# Editing a minibinder against glycine cleavage system H protein

A lysine at the tip of a short loop is the landmark of this site, which also takes in exposed hydrophobic side chains and many acidic ones. The target is a bacterial glycine cleavage system H protein, and the binder is a helical miniprotein of 63 residues.

Target sequence: MTNGALKISQDHVWVQTNGEGAQVGISDFAAEALGTIIYVELPEVGDEVTRGDSFAAVESGKASVELPAPISGHVLKVNEKLEDSPDLINQDTYGKGWIVVLEMKDATELDELMSKPDYDLFVAGAAEG

Starting binder: ELVQARLLRVLGPYLEEDDRAALRGIQNPADPTERETERMREIFRKYRRIYRRWWREDRARRR

Backbone model:
Amino acid sequence: MTNGALKISQDHVWVQTNGEGAQVGISDFAAEALGTIIYVELPEVGDEVTRGDSFAAVESGKASVELPAPISGHVLKVNEKLEDSPDLINQDTYGKGWIVVLEMKDATELDELMSKPDYDLFVAGAAEG
Amino acid sequence: ELVQARLLRVLGPYLEEDDRAALRGIQNPADPTERETERMREIFRKYRRIYRRWWREDRARRR
């Protein structure tokens, strides 16, 4: 599988580009912090998404979190499997746990996101305080 | 607001009796068991259209 580099925002939302568009989900750190995901509120195909605005929400027994968009664009696809199996986000966070595919409006927004190694340092530094 | 409370509040008029009883029977809603969590997931699936409508309207109001 040939994909673009995985990028992750400070809001714990990852992006990985491929031939279909920009695949988006939540990070392993966020999934672990939330615990078992019970419900995902998915957008509709065609919805416009602006960086920083909520594009989806996830709910666990512990918390309900709206997800800030890491990039701007519009929704090409949603992962409908999450309607029946929302815990795919916990089980296969960067694979089957994707939430939406976006058509990017401005690919330069990816430059402001972290690589996975930088993201791991970011969350490790925040946890140590 | 915990998920159990939100389900009861949002879905209340629509819940079938056994679904309502299952939600009310959760003793520690901040820390539900695996079985209770799975039942809440089933309730989300069963009433998905109602809950989705509420969520989209609630978000629009907060915007």

Nothing here has been assayed: every structure and every effect on binding is a model's prediction. Each design is made from, and compared with, the best one so far, called the template.

## Phenylalanine in place of Arg52, histidine in place of Arg62

The binder's Arg52 forms salt bridges with target Glu41 and Glu44 and hydrogen-bonds to the backbone of target Leu42, while its Arg62 pairs with target Glu66. Does replacing both improve binding?

No, predicted binding declines, and the model cannot place the binder reliably. Losing positive charge beside glutamates is a likely cause, though the edits cannot be judged separately.

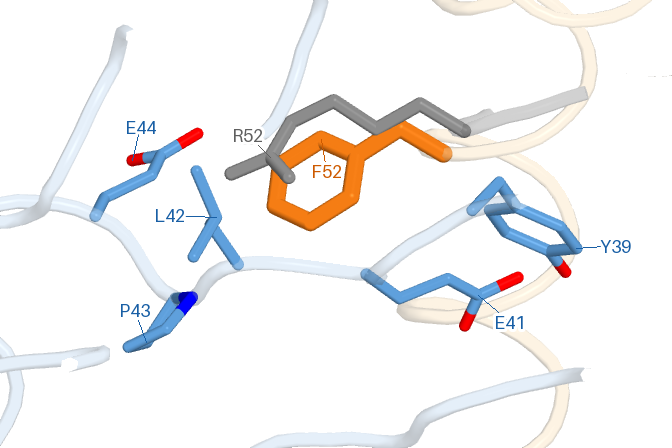
Phenylalanine in place of Arg52 near target Glu41, Leu42 and Glu44, with the old side chain gray, the new one orange and target residues blue. The close-ups each come from a single predicted structure, whose polar contacts are dashed; the discussion ignores those that don't recur across predictions.

## Phenylalanine in place of Arg41, tyrosine in place of Arg52

Binder Arg41 rests against target Ile38, Pro86 and Asp87, and Arg52 holds its glutamates. Are aromatic rings at both positions harmful or helpful?

Harmful, the model suggests, and the binding mode becomes uncertain. Rings may be poor substitutes for flexible, charged chains here, but either edit could be responsible.

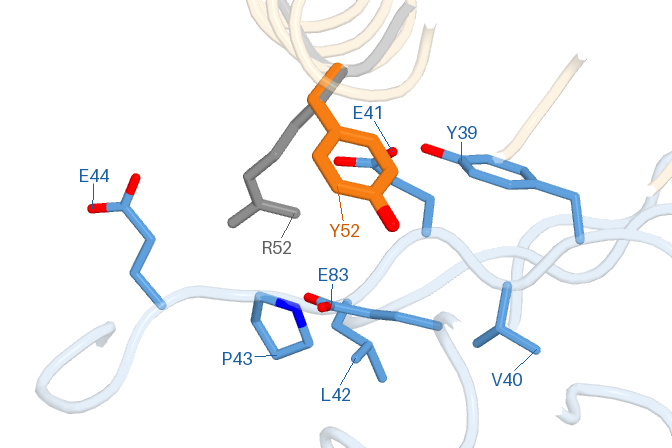
Tyrosine in place of Arg52, overlaid on the template's pose near target Glu41 and Glu44.

## Proline in place of Arg52

Here only Arg52 changes, the third-helix residue that reaches target Glu41, Leu42 and Glu44. How does proline fare?

It fares worse in the prediction, with no dependable placement. Every replacement so far removes this arginine's charge, a plausible common cause, although proline may also disrupt the helix.

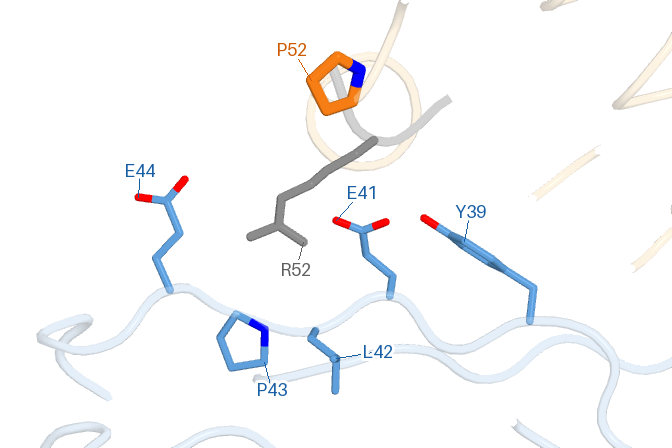
Proline in place of Arg52, overlaid on the template's pose near target Glu41, Leu42 and Glu44.

## Tyrosine in place of Arg6

Arg6, in the binder's first helix, forms a salt bridge with target Glu59. Suppose tyrosine takes over: is binding predicted to drop?

Yes, it is predicted to drop, and the complex is no longer well defined. Tyrosine can donate a hydrogen bond, but the glutamate probably needs a charged partner.

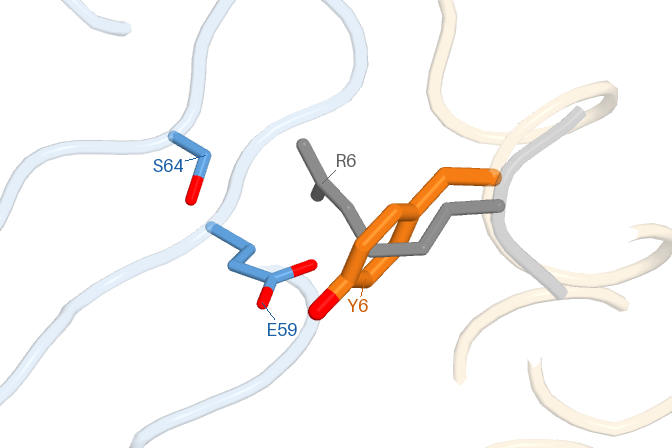
Tyrosine in place of Arg6, overlaid on the template's pose near target Glu59 and Ser64.

## Histidine in place of Arg63

Arg63, the binder's last residue, only grazes target Asp53. Does histidine strengthen binding?

No, predicted binding stays about the same. Histidine makes no lasting contact, which suggests that the arginine contributes little.

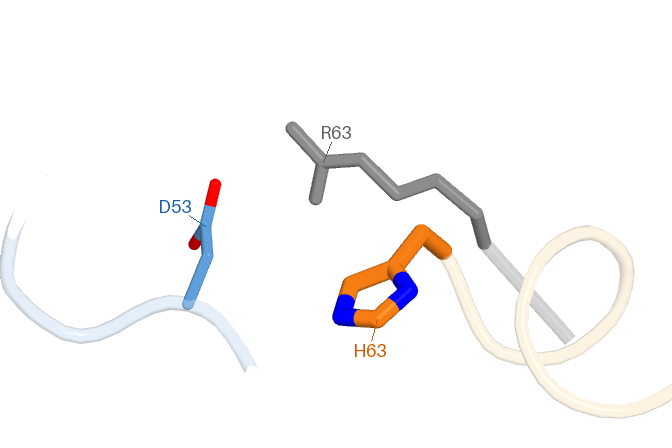
Histidine in place of Arg63, with target Asp53.

## Valine in place of Arg63

This edit puts a small hydrophobic residue where Arg63 brushes target Asp53. Does binding improve?

No, computed binding is on a par, although this design's placement is uncertain. As with histidine, the tail appears to matter little, so Arg63 stays.

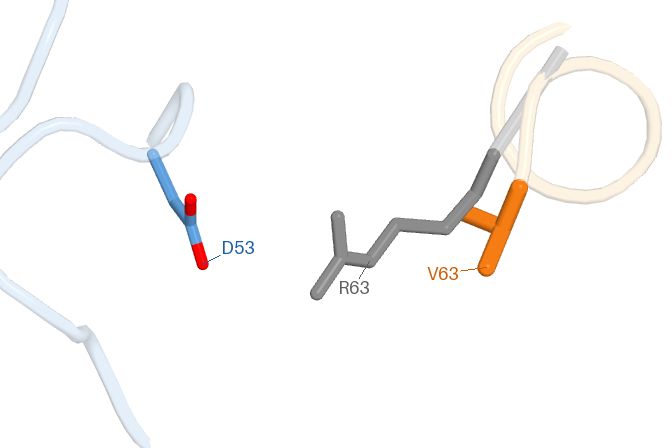
Valine in place of Arg63, overlaid on the template's pose near target Asp53.

## Arginine in place of Glu38, lysine in place of Arg41

Both sit in the binder's third helix, where Glu38 has no regular target partner and Arg41 meets target Ile38, Pro86 and Asp87. Is the pair harmful or helpful?

Helpful, according to the model, and this becomes the template. Lys41 still lies against target Ile38 and Pro86, and it hydrogen-bonds to the backbone of target Asp84. Binder Pro32 gains contact with target Gly61, while binder Met40 eases off target Ile38.

Arg38 finds no steady partner, but reversing the charge may suit this acidic target from a distance. Neither edit can be credited alone.

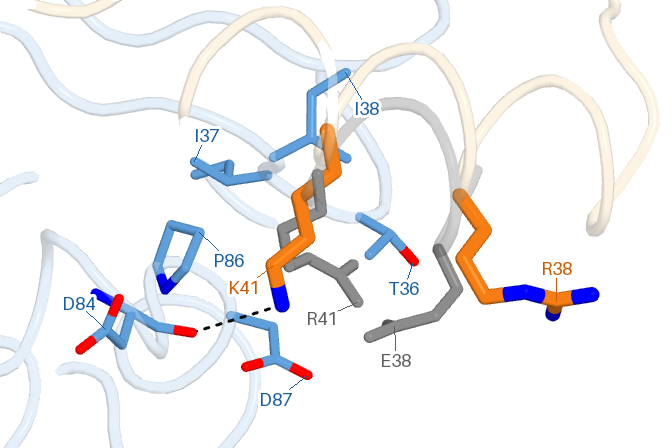
Lysine in place of Arg41 and arginine in place of Glu38, with target Ile38, Asp84, Pro86 and Asp87.

## Tryptophan in place of Lys41

The new Lys41 touches target Ile38 and Pro86 and the backbone of target Asp84. How does tryptophan fare there?

It fares far worse in the prediction, with no trustworthy pose. Together with the earlier phenylalanine, this suggests a preference for a slender chain with a positive tip.

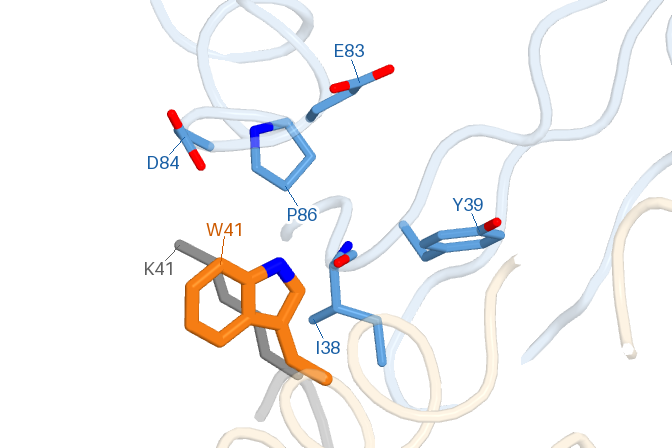
Tryptophan in place of Lys41, with target Ile38, Asp84 and Pro86.

## Serine in place of Arg48

Binder Arg48 leans on target Glu83, forming a salt bridge and a hydrogen bond to its backbone. With serine there, is binding predicted to drop?

No, it is predicted to stay level. Serine loses touch with the target, while binder Arg6 gains a hydrogen bond to target Ser64. Perhaps the lost salt bridge is worth little because water competes for it.

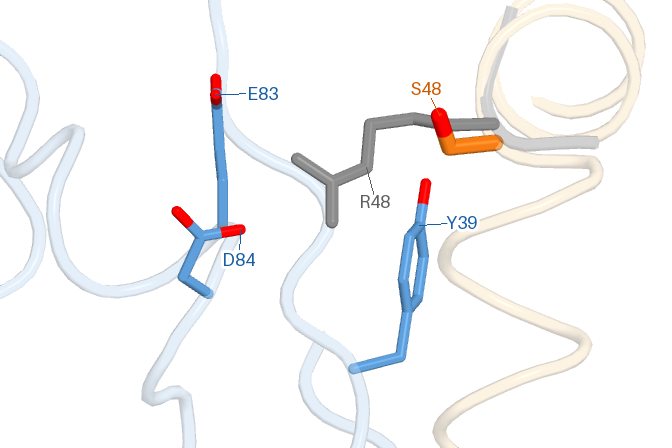
Serine in place of Arg48, with target Tyr39, Glu83 and Asp84.

## Threonine in place of Val3

Val3, in the binder's first helix, sits against target Ala63, next to the landmark Lys62. Does threonine strengthen binding?

No, predicted binding gets far weaker, and the pose is unreliable. Threonine has nearly valine's shape but swaps a methyl for a hydroxyl, so this contact probably needs to be nonpolar.

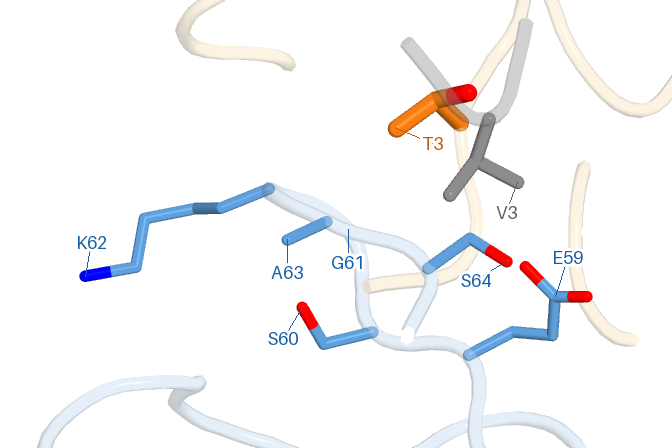
Threonine in place of Val3, overlaid on the template's pose near target Ala63 and Ser64.

## Methionine in place of Arg48

This edit offers a long, uncharged chain where Arg48 engages target Glu83. Does binding improve?

No, modelled binding is on a par. Methionine settles against target Tyr39, and binder Arg6 again reaches target Ser64. With serine also level, the position looks tolerant, and the template keeps Arg48.

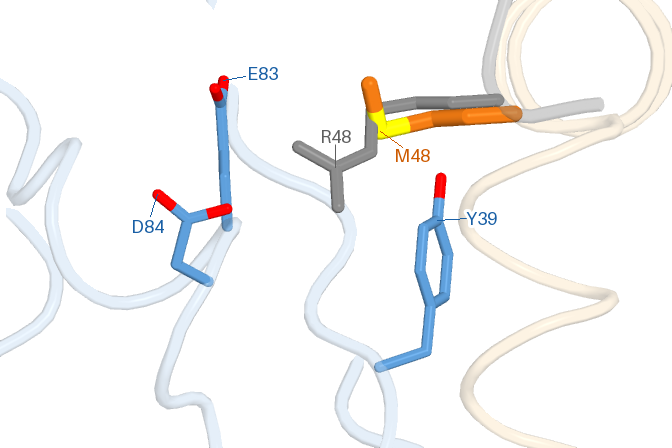
Methionine in place of Arg48, with target Tyr39, Glu83 and Asp84.

## Histidine in place of Met40, tyrosine in place of Arg52

Binder Met40 lightly touches target Ile38 and Gly61, and Arg52 still bonds to target Glu41, Leu42 and Glu44. Are these edits harmful or helpful?

Very harmful, by prediction, and no clear binding mode emerges. That fits the other losses of Arg52, although histidine may add a cost of its own.

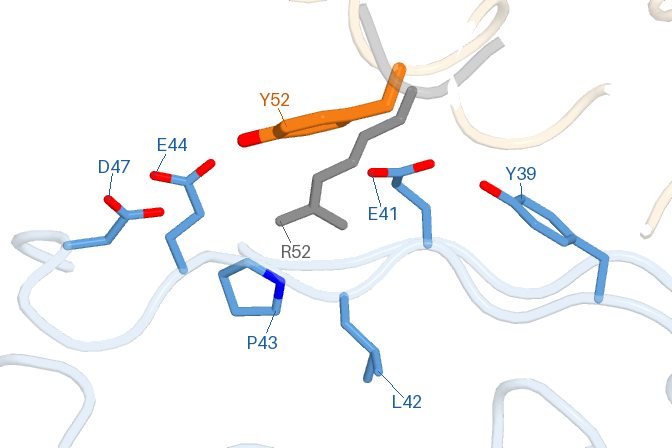
Tyrosine in place of Arg52, overlaid on the template's pose near target Glu41 and Glu44.

## Aspartate in place of Ala30

Ala30, in a binder loop, just reaches target Lys62. How does a negative charge fare beside that lysine?

It fares about equally in the model and is not kept. Aspartate's contact is just as faint, so the charges probably never pair effectively.

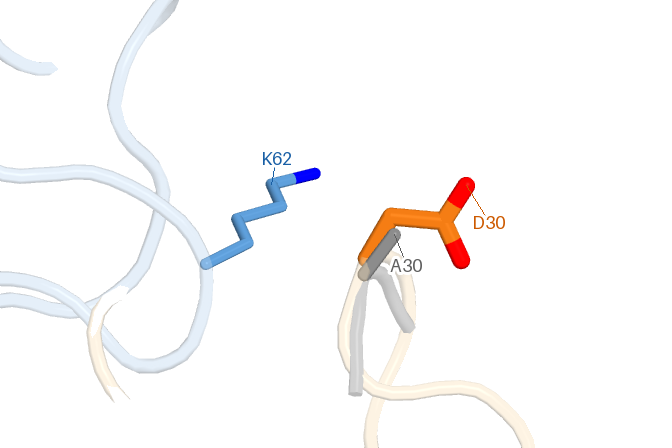
Aspartate in place of Ala30, with target Lys62.

## Glutamate in place of Gln27

Gln27 lies in the same loop, with no consistent target contact. If it becomes glutamate, is binding predicted to drop?

No, it is predicted to rise, and this design becomes the template. Glu27 also stays clear of the target. Binder Arg6 gains the hydrogen bond to target Ser64, but that also appears in designs that come out level, so the contacts don't explain the gain.

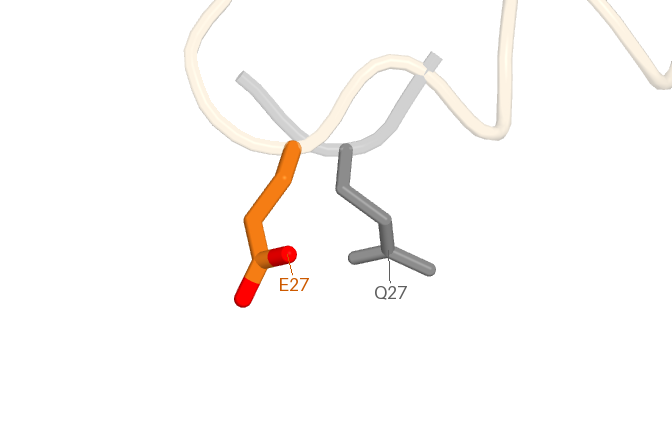
Glutamate in place of Gln27, with no target residue close enough to draw.

## Isoleucine in place of Val3

Binder Val3 now nestles against target Ala63 and Ser64. Does isoleucine, one carbon larger, strengthen binding?

No, predicted binding gets weaker. Isoleucine keeps those neighbors, but binder Pro32 loses contact with target Lys62. The extra bulk may nudge the binder off this loop, so size seems to matter as well as polarity.

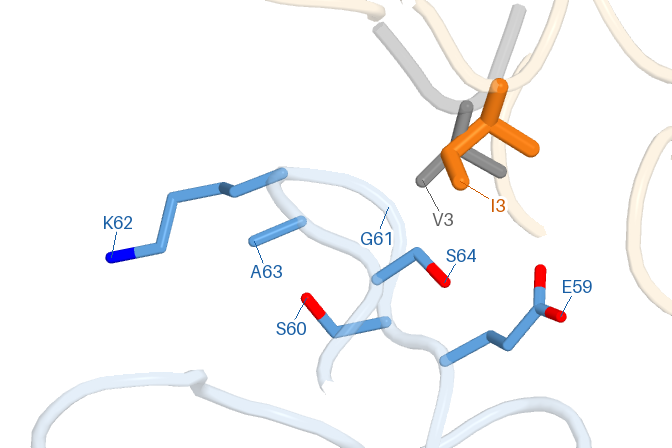
Isoleucine in place of Val3, with target Lys62, Ala63 and Ser64.

## Tyrosine in place of Arg6 on the current template

Binder Arg6 now has both its salt bridge to target Glu59 and a hydrogen bond to target Ser64. Does tyrosine improve binding in this setting?

No, predicted binding declines sharply, and the placement is again doubtful. The same edit has lost on different templates, which strengthens the case for a positive charge here.

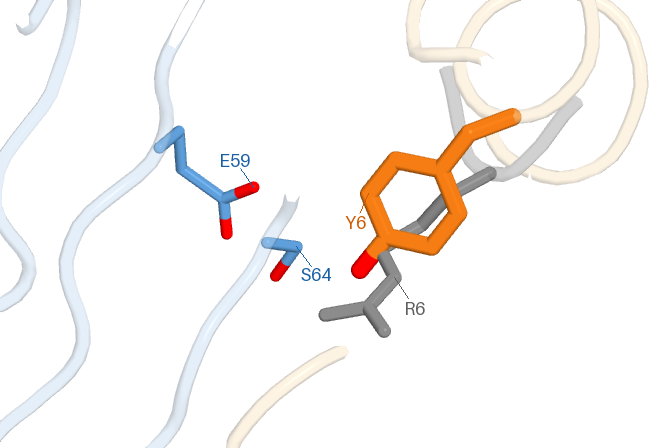
Tyrosine in place of Arg6, overlaid on the template's pose near target Glu59 and Ser64.

## Isoleucine in place of Phe44

Phe44, midway along the binder's third helix, presses against target Ile38, Tyr39 and Glu59. Is isoleucine harmful or helpful?

Very helpful, the model predicts, and this becomes the template. Ile44 keeps target Ile38 and Tyr39 but leaves Glu59, and binder Trp55 now also meets Tyr39. Binder Arg52 loses its salt bridge to target Glu41, and binder Arg56 stops resting against target Glu44. The smaller side chain may let the helix seat better on the hydrophobic patch, outweighing those losses.

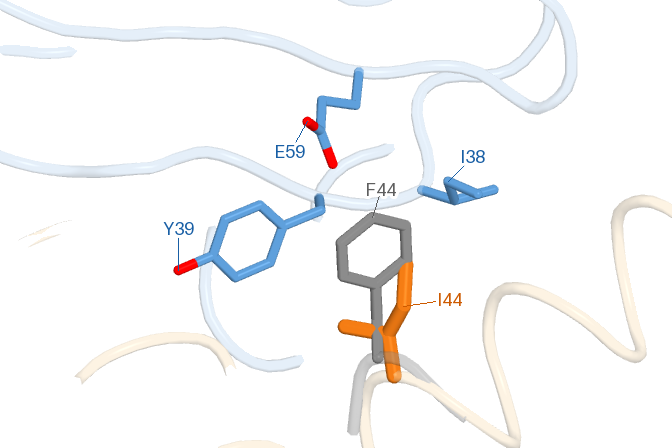
Isoleucine in place of Phe44, with target Ile38, Tyr39 and Glu59.

## Leucine in place of Val3

Binder Val3 still lies against target Ala63 and Ser64. How does leucine, which branches farther from the backbone, fare?

It fares worse in the prediction. Leucine shifts to target Ile38, Glu59 and Ser60, and the surrounding contacts rearrange. Binder Leu2 displaces Pro32 at target Lys62, while binder Thr37 and Met40 meet target Ile38 and Ile44 loses it. As with isoleucine at this position, extra bulk seems to disturb the fit.

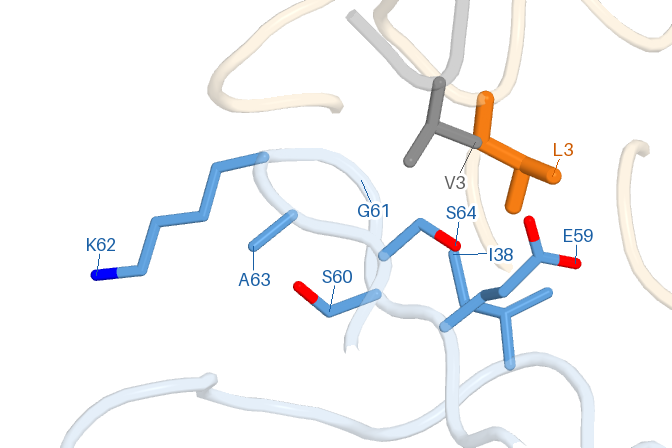
Leucine in place of Val3, with target Ile38, Glu59, Ser60, Ala63 and Ser64.

## What this target wants from a binder

The best design carries Glu27, Arg38, Lys41 and Ile44. It is predicted to bind far better than the starting binder, with a confidently modelled interface.

Final binder: ELVQARLLRVLGPYLEEDDRAALRGIENPADPTERETRRMKEIIRKYRRIYRRWWREDRARRR

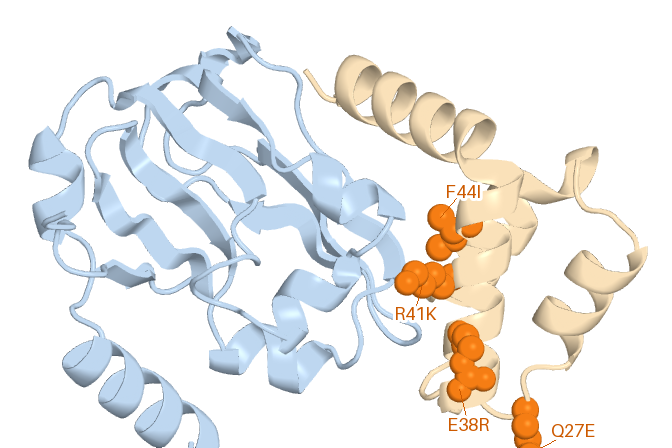
The whole final complex, with the target pale blue, the binder pale orange and side chains that differ from the start as orange spheres.

The predictions favor compact hydrophobic side chains at two binder positions: isoleucine at 44, on target Ile38 and Tyr39, and valine at 3, on target Ala63 and Ser64. Binder Tyr51 and Trp55 also cover target Tyr39, and Pro32 meets the lysine loop, though none of these is tested by an edit.

Around that core, the predictions favor flexible, positive side chains: arginine at 6 for target Glu59 and Ser64, and lysine at 41, introduced together with Arg38, beside target Ile38 and Pro86. Arg52 is worth retaining, since every design replacing it scores worse, although its contacts fade in the final complex. Binder positions 30, 48 and 63 tolerate the replacements tried, so a salt bridge in a model is not always a valuable one.

The edits to avoid, on these predictions, are aromatic rings at 6, 41 or 52, proline at 52, and a polar or larger side chain at 3.